# Nanobody variants against the phosphomevalonate dehydratase small subunit

The target is the phosphomevalonate dehydratase small subunit.

Target sequence: MRIAGRPVSEGVARGQVLLSREPITFFGGVDPKTSEVVEPSHPLKGEKLAGKILVFPHSKGSTVGSYVLLRMAKRGVAPAGVVTVRPDEVVIIGCIISGIPSMTGIDEASLGKIRPGSLAEIRVGRSHAELVLYE

Starting nanobody, numbered sequentially along the chain: QWQLVESGGGLVQAGGSLRLSCTASGFTSIPIYTGWYRQTAGNEREWVAFIISGGNTFYADSVKGRFTISRDNAKNTVYLQMNSLKPEDTAVYYCATLYRSGGDIRTYWGQGTPVTVSS

This is the structural model for those sequences.
């Protein structure tokens, strides 16, 4: 299955999909040292973002969340790629400054069609972005 | 030596239009992105629109379809065309440019241009 989106940060990456239907709070909700989701009520609590193709609707919380992404990238524990439904400042800035391949603007209905844990490849060029799902 | 100069703010009636400009000088290369932000009294500065180095544009939901960001590389100027203005658009508008220099990431801000939309 292939899901089209809008380019945010160029690159190609592979990894298992980590899917959330709930927004993610990076500042205070993700540990930048380990990449673990620590927000108490979040469906992904306890999961690590490192190496995953992270798919979710949009971020929430403080704009300093962009620097949480950067800290994870500097420690080698960032997501391998980031895919969102709606553009937001945290993800746009955070992925660009961290060099994390990223795309946005996917159809929200696509979240229901993605099997959690499936292998995926994110492909982001200057004018095209797609998420390729294997299985 | 670095300058970001905003212009084009003012007083306008609801339903009207304004065009904001952000002119950059002293840059040696194209920035990672240029964005418009706005701030109302007592609130945090909020994102309005981005244009990134590859030319892609992004908008906050509150302005999508009404505002257009564009870039003129010959003039080192980024524009925000604001149409169908509402009283809720009243704010100080800031231009921000993100630049990578010497391995560092630096954000440069303009001084802000006030926009007032009267009902």
């Amino acid at each position: 299955m292939r899901i089209a989106g809008r380019p945010v940060s160029e690159g190609v990456a592979r990894g298992q999909v980590l899917l959330s239907r709930e927004p993610i709070t990076f500042f205070g909700g993700v540990d930048p040292k380990t990449s673990e989701v620590v927000e108490p009520s979040h469906p992904l609590k306890g999961e690590k973002l490192a190496g995953k193709i992270l798919v979710f609707p949009h971020s929430k919380g403080s704009t300093v969340g962009s620097y949480v992404l950067l800290r994870m990238a500097k420690r080698g524990v960032a997501p391998a790629g980031v895919v969102t439904v709606r553009p937001d400042e945290v993800v746009i800035i955070g992925c660009i400054i961290s060099g994390i391949p990223s795309m946005t603007g996917i159809d929200e209905a696509s979240l229901g069609k993605i099997r959690p844990g499936s292998l995926a490849e994110i492909r982001v060029g200057r004018s095209h972005a797609e998420l390729v799902l294997y299985e | 030596q670095w300058q970001l100069v905003e212009s084009g703010g003012g007083l306008v009636q609801a339903g009207g239009s304004l065009r904001l400009s952000c002119t950059a000088s002293g840059f040696t290369s194209i920035p990672i992105y240029t964005g418009w932000y706005r701030q109302t009294a007592g609130n945090e500065r909020e994102w309005v629109a981005f244009i990134i180095s590859g030319g892609n544009t992004f908008y906050a939901d509150s302005v999508k379809g009404r505002f257009t960001i564009s870039r003129d590389n010959a003039k080192n100027t980024v524009y925000l065309q604001m149409n169908s203005l509402k009283p809720e658009d009243t704010a100080v508008y800031y231009c921000a440019t993100l630049y990578r220099s010497g391995g560092d990431i630096r954000t440069y801000w303009g001084q802000g241009t006030p926009v007032t939309v009267s009902s």

All structures and outcomes here are computed, and none is measured experimentally.

## CDR2 and the CDR3 periphery

Round 1 applies G54E/N56W/R100V to the starting binder, the initial reference. Its Asn56 hydrogen-bonds to the backbone of target Pro7, while Gly54 grazes target Arg126 and Arg100 grazes target Ile96 and Ile97. The variant is strongly disfavored by the calculation. No reliable binding mode emerges, so contacts cannot identify the responsible change.

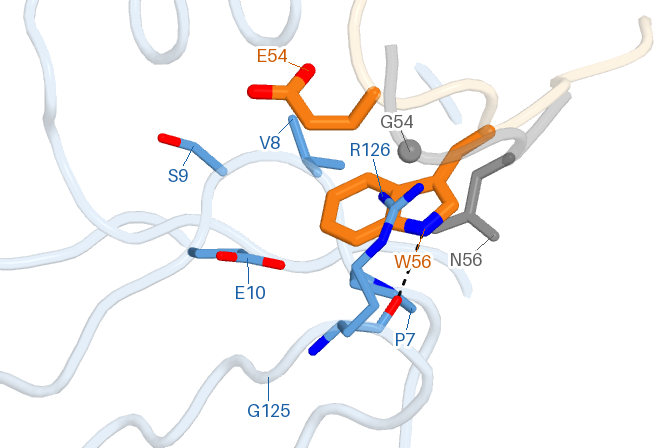
N56W and G54E near target Pro7 and Arg126, with old side chains gray, new ones orange and target residues blue. Here and below, any dashes link polar atoms that lie close in one sampled model; the description keeps to bonds found in a majority of the models.

Round 2, Y99R/R106N, replaces two CDR3 residues that lack persistent target contacts. The ranking is essentially unchanged, and the reference stays. Neither replacement engages the target, which probably explains the indifference.

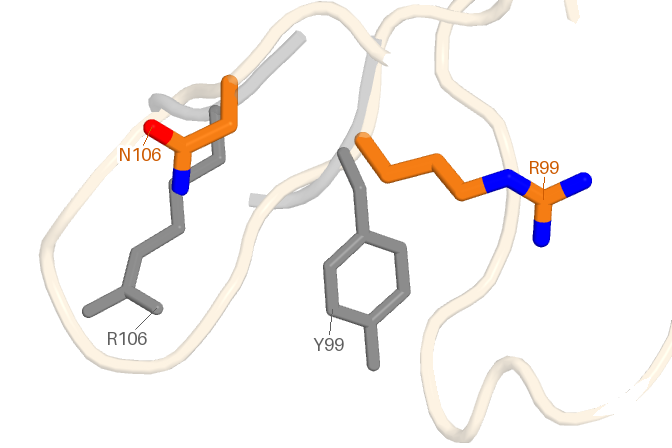
Y99R and R106N, with no target residue close enough to draw.

Round 3 tests G54A/F58P. Binder Gly54 lies at the edge of target Arg126, and Phe58 rests against target Arg6, Val8, Pro87, Ile92 and Thr104. The design ranks far lower, with no dependable pose. Proline may distort the strand and sacrifice packing, although alanine could also contribute.

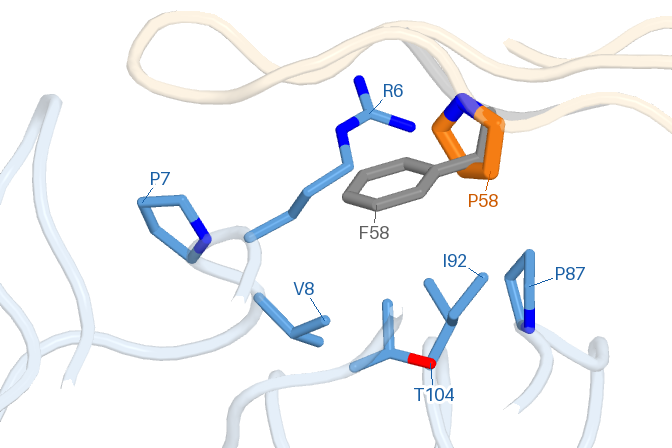
F58P overlaid on the reference pose, near target Val8, Pro87 and Ile92.

## Contacts along the target helix and strand

Round 4 introduces Y33L/N56T/R106N. Binder Tyr33 packs against target Ile93, Asn56 bonds to the target Pro7 backbone, and Arg106 has no stable partner. The modelled interface improves greatly, making this the reference. Leu33 only brushes target Ile92 and Ile93, Thr56 brushes target Arg6, Pro7 and Arg126, and Asn106 remains unengaged. These light contacts do not explain the gain.

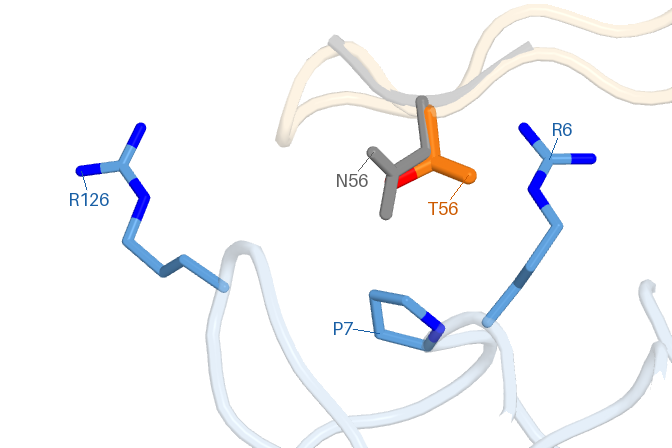
N56T beside target Arg6, Pro7 and Arg126.

Round 5 makes F58L/I105L, where binder Phe58 covers the target patch around Pro87 and Ile92, and Ile105 meets target Ile97. The pair ranks higher and is carried forward. Leu58 retains target Pro87 and Ile92, which binder Trp47 now also contacts, and Leu105 retains target Ile97. Binder Leu33 settles against target Ile93, while Ile32 loosens from target Ile96. A smaller residue at 58 may let the framework approach, but neither change is isolated.

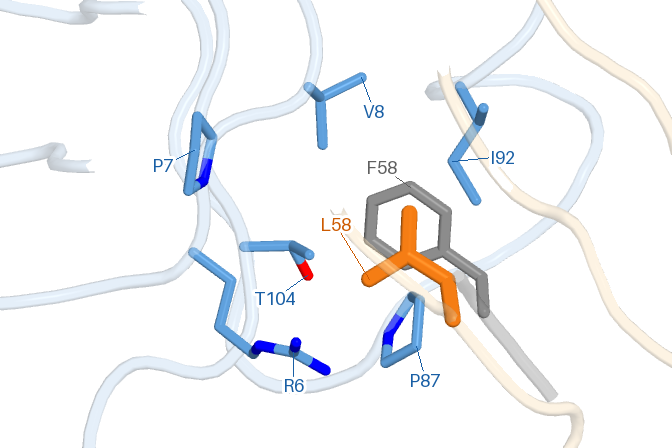
F58L among target Val8, Pro87, Ile92 and Thr104.

## CDR2 against target Arg6, Pro7 and Pro87

In round 6, I52L/L58F/T107M alters binder Ile52, which touches target Val8, Leu58, which touches target Pro87 and Ile92, and the unengaged Thr107. The result is about level with the reference, which stands. Leu52 keeps its contact, Phe58 regains its broad footprint, and binder Met107 and Leu98 reach target Ile93 and Ile97, respectively. Losses may offset this: binder Trp47 leaves target Pro87, and Thr56 loses a hydrogen bond that it makes to the target Pro7 backbone in the reference.

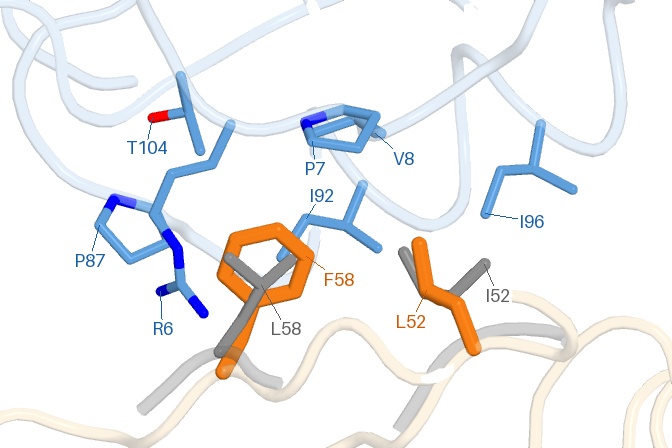
L58F and I52L near target Val8, Pro87, Ile92 and Ile96.

Round 7 examines G54D/T56V. Binder Gly54 skims target Arg126, while Thr56 lies against target Arg6 and bonds to the Pro7 backbone. The calculation strongly disfavors the pair and yields no trustworthy complex. Valine resembles threonine in shape but lacks its hydroxyl, so lost hydrogen bonding is plausible, as is a need for glycine's flexibility at 54.

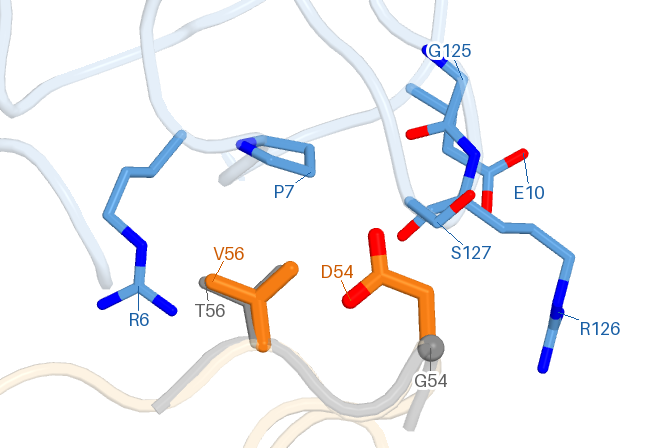
T56V and G54D overlaid on the reference pose, near target Arg6, Pro7 and Arg126.

Round 8 combines L58F/S101E. Binder Leu58 sits on target Pro87 and Ile92, and Ser101 makes no lasting contact. This variant ranks lower. Glu101 stays unengaged and Phe58 spreads to target Arg6, Val8 and Thr104, but binder Thr56 loses both its packing and its hydrogen bond. That loss may outweigh the broader aromatic contact, though the added charge could also matter.

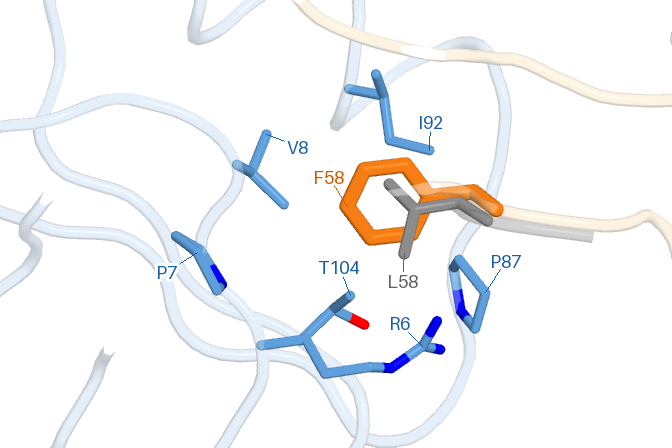
L58F with target Arg6, Pro7, Val8, Pro87 and Ile92.

Round 9 makes T56I/T57W. Binder Thr56 contacts target Arg6 and Pro7, and Thr57 hydrogen-bonds through its own backbone to that arginine. The modelled interface deteriorates sharply, leaving the binder's placement uncertain. Isoleucine cannot form a side-chain hydrogen bond, and tryptophan may crowd the neighboring segment.

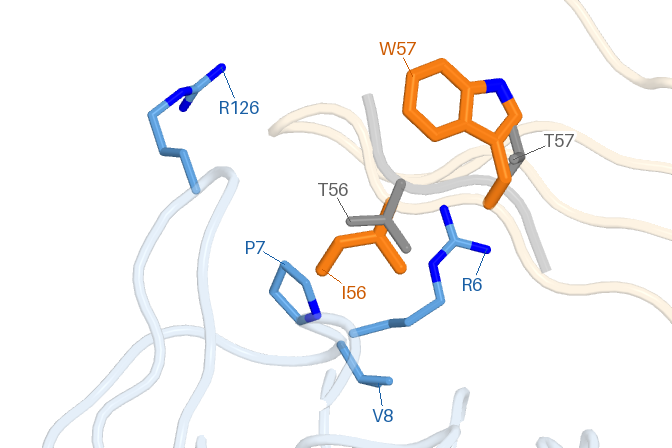
T56I and T57W overlaid on the reference pose, beside target Arg6 and Pro7.

## The isoleucine-rich helix and its borders

Round 10, L33V/L58D/L105G, replaces binder leucines that meet target Ile93, the Pro87/Ile92 patch and Ile97, respectively. The design ranks far lower and cannot be placed reliably. Likely causes are the removal of nonpolar surface and the cost of stripping water from aspartate against a hydrophobic patch.

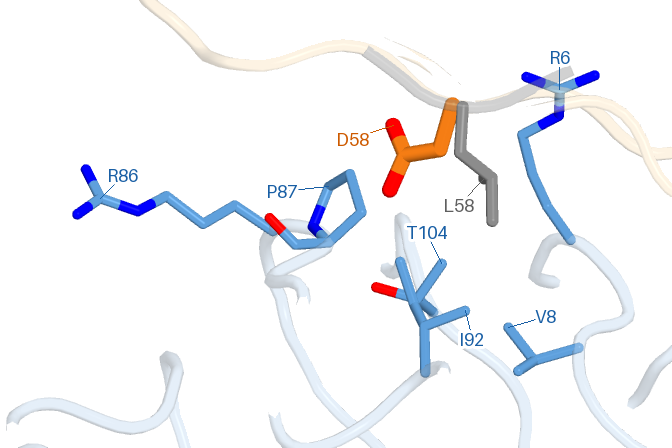
L58D overlaid on the reference pose, near target Arg86, Pro87 and Ile92.

Round 11 tests I32L/F50I/T57Y. Binder Ile32 grazes target Ile96, Phe50 spans target Glu89, Ile92 and Ile93, and the Thr57 backbone bonds to target Arg6. The combination is strongly disfavored. Leu32 packs against target Ile96, Tyr57 preserves the backbone bond, and binder Arg100 bonds to the target Ile97 backbone. Ile50, however, reaches only target Ile92, suggesting that the aromatic ring's coverage is missed.

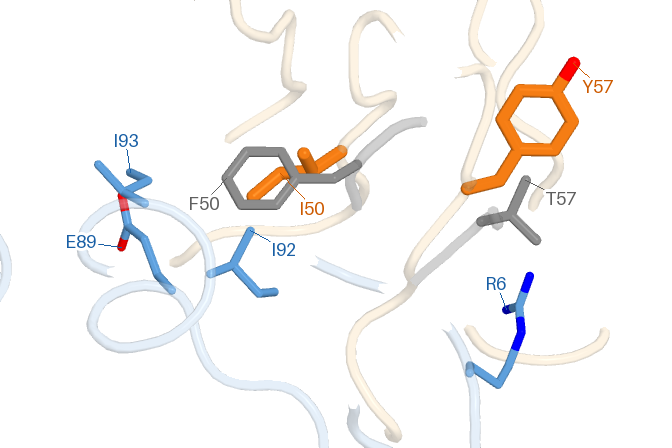
F50I and T57Y with target Arg6, Glu89, Ile92 and Ile93.

In round 12, I52V/T56N changes binder Ile52, on target Val8, and Thr56, on target Arg6 and Pro7. The modelled interface deteriorates markedly. Both new residues make only glancing contacts. Binder Leu58 trades target Pro87 for Val8, Leu33 loses target Ile93, and Asp61 loses its salt bridge to target Arg86, although Arg100 bonds to the target Ile97 backbone. Shortening residue 52 may contribute to a shift of the whole binder.

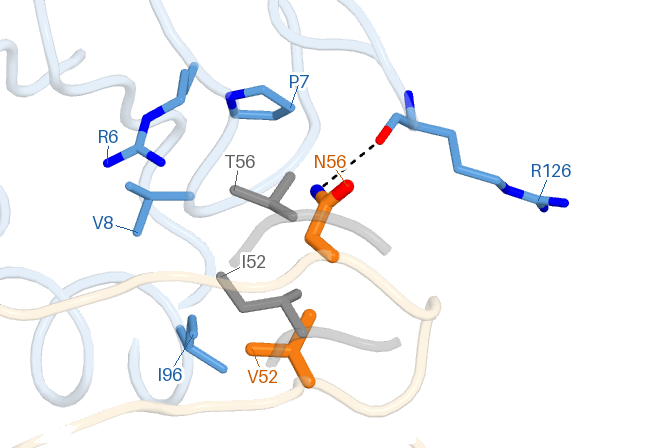
T56N and I52V near target Pro7, Val8, Ile96 and Arg126.

Round 13 applies F50V/I52L/T56W to binder residues that contact the target's helix, Val8 and Arg6/Pro7 segment, respectively. It ranks far lower, without a credible pose. Because Leu52 is tolerated in round 6, the lost ring at 50 and added bulk at 56 are the likelier causes.

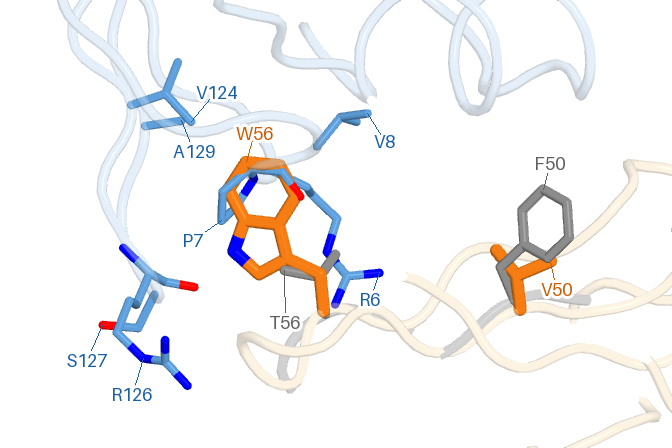
T56W and F50V overlaid on the reference pose, with target Arg6, Pro7, Val8 and Arg126.

Round 14 introduces I32L/T56N/L58F. Binder Ile32 skims target Ile96, Thr56 engages target Arg6 and Pro7, and Leu58 covers target Pro87 and Ile92. The calculation shows no clear preference, so the reference remains. Leu32 packs against target Ile96, Asn56 keeps the hydrogen bond, Phe58 broadens its contact, and binder Arg100 bonds to the target Ile97 backbone. Asparagine thus appears acceptable at 56, pointing toward Val52 as the liability in round 12.

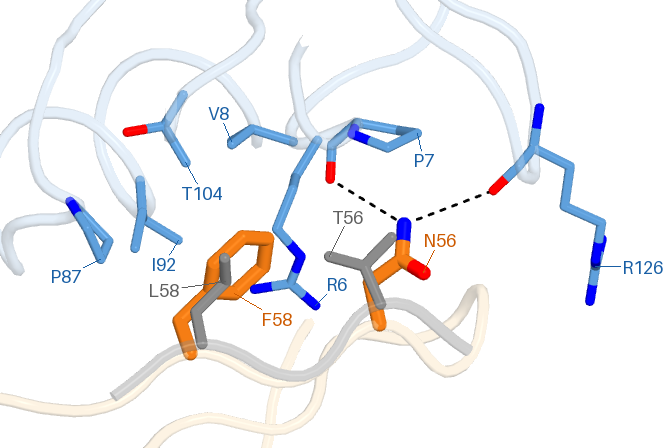
L58F and T56N beside target Arg6, Pro7, Pro87 and Ile92.

Round 15 examines T56I/L58R/L105F. Binder Thr56 bonds to target Pro7, Leu58 rests on target Pro87 and Ile92, and Leu105 on target Ile97. The variant is heavily disfavored, and no reliable complex results. It removes a hydroxyl and puts charge against nonpolar surface, either of which might suffice; the effect of Phe105 is unresolved.

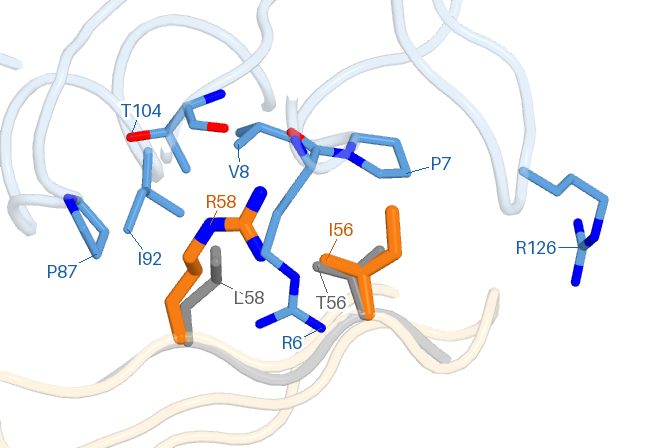
L58R and T56I overlaid on the reference pose, near target Pro7, Pro87 and Ile92.

Round 16 makes I32L/Y99R. Binder Ile32 has only marginal contact with target Ile96, and Tyr99 has no steady partner. The modelled interface improves, and both changes enter the reference. Leu32 packs against target Ile96 and binder Leu98 against target Ile97, while Leu33 loses its packing on target Ile93. Arg99 remains unengaged. A better fit along the helix is plausible, though Leu32 is never tested alone.

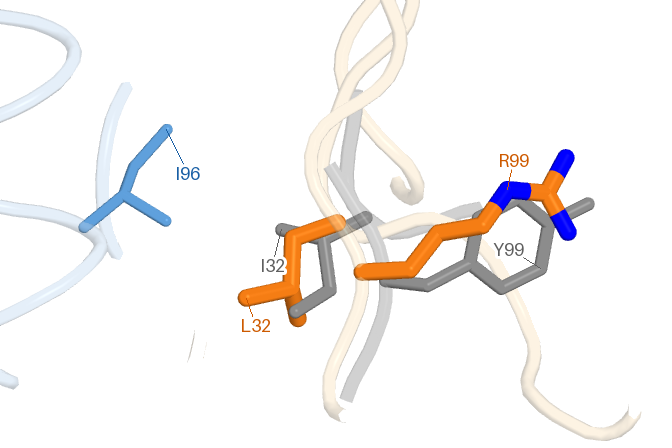
I32L and Y99R with target Ile96.

Round 17 tests F50L/L58E. Binder Phe50 covers target Glu89, Ile92 and Ile93, and Leu58 covers target Pro87 and Ile92. The design ranks far lower, with no dependable placement. Losing the ring and introducing a carboxylate probably both disturb packing around target Ile92.

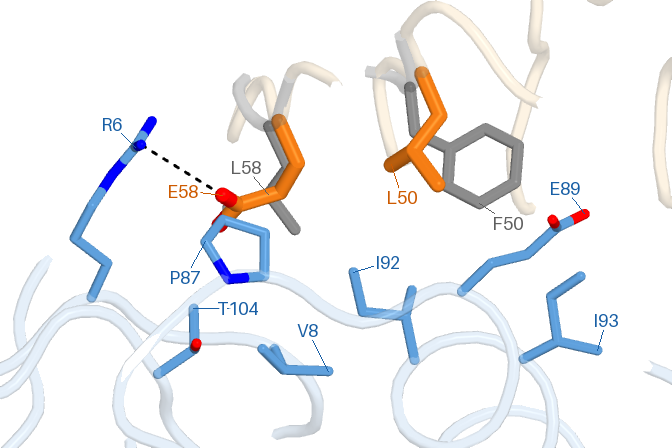
L58E and F50L near target Pro87, Glu89, Ile92 and Ile93.

## The whole interface

The best design comes from round 16 and carries I32L/Y33L/N56T/F58L/Y99R/I105L/R106N. It ranks far above the start, and its interface is predicted with confidence.

Final sequence: QWQLVESGGGLVQAGGSLRLSCTASGFTSIPLLTGWYRQTAGNEREWVAFIISGGTTLYADSVKGRFTISRDNAKNTVYLQMNSLKPEDTAVYYCATLRRSGGDLNTYWGQGTPVTVSS

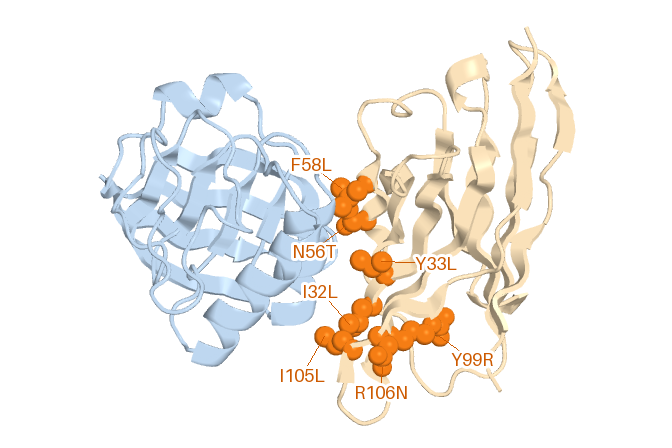
The final complex, with the target pale blue, the binder pale orange and side chains that differ from the start as orange spheres.

The predictions favor hydrophobic coverage of the target helix and its borders. On the binder, this means aromatic Phe50 over target Glu89, Ile92 and Ile93, Trp47 and Leu58 on target Pro87 and Ile92, and Ile52 between target Val8 and Ile96. Binder leucines at 32, 98 and 105 extend the coverage over target Ile96 and Ile97. Phenylalanine is workable at 58, but its broader contact brings no evident advantage.

The favored design also holds polar anchors: a small hydrogen-bonding side chain at binder position 56 for the target Pro7 backbone, the Thr57 backbone for target Arg6, and the unvaried Tyr37 and Asp61 for target Glu89 and Arg86, respectively.

The predictions disfavor binders with charge or proline at 58, aliphatic residues at 50, valine at 52, nonpolar residues at 56, large aromatics at 57, or replacements for Gly54. Each of these occurs only alongside other changes, so the individual penalties remain inferences.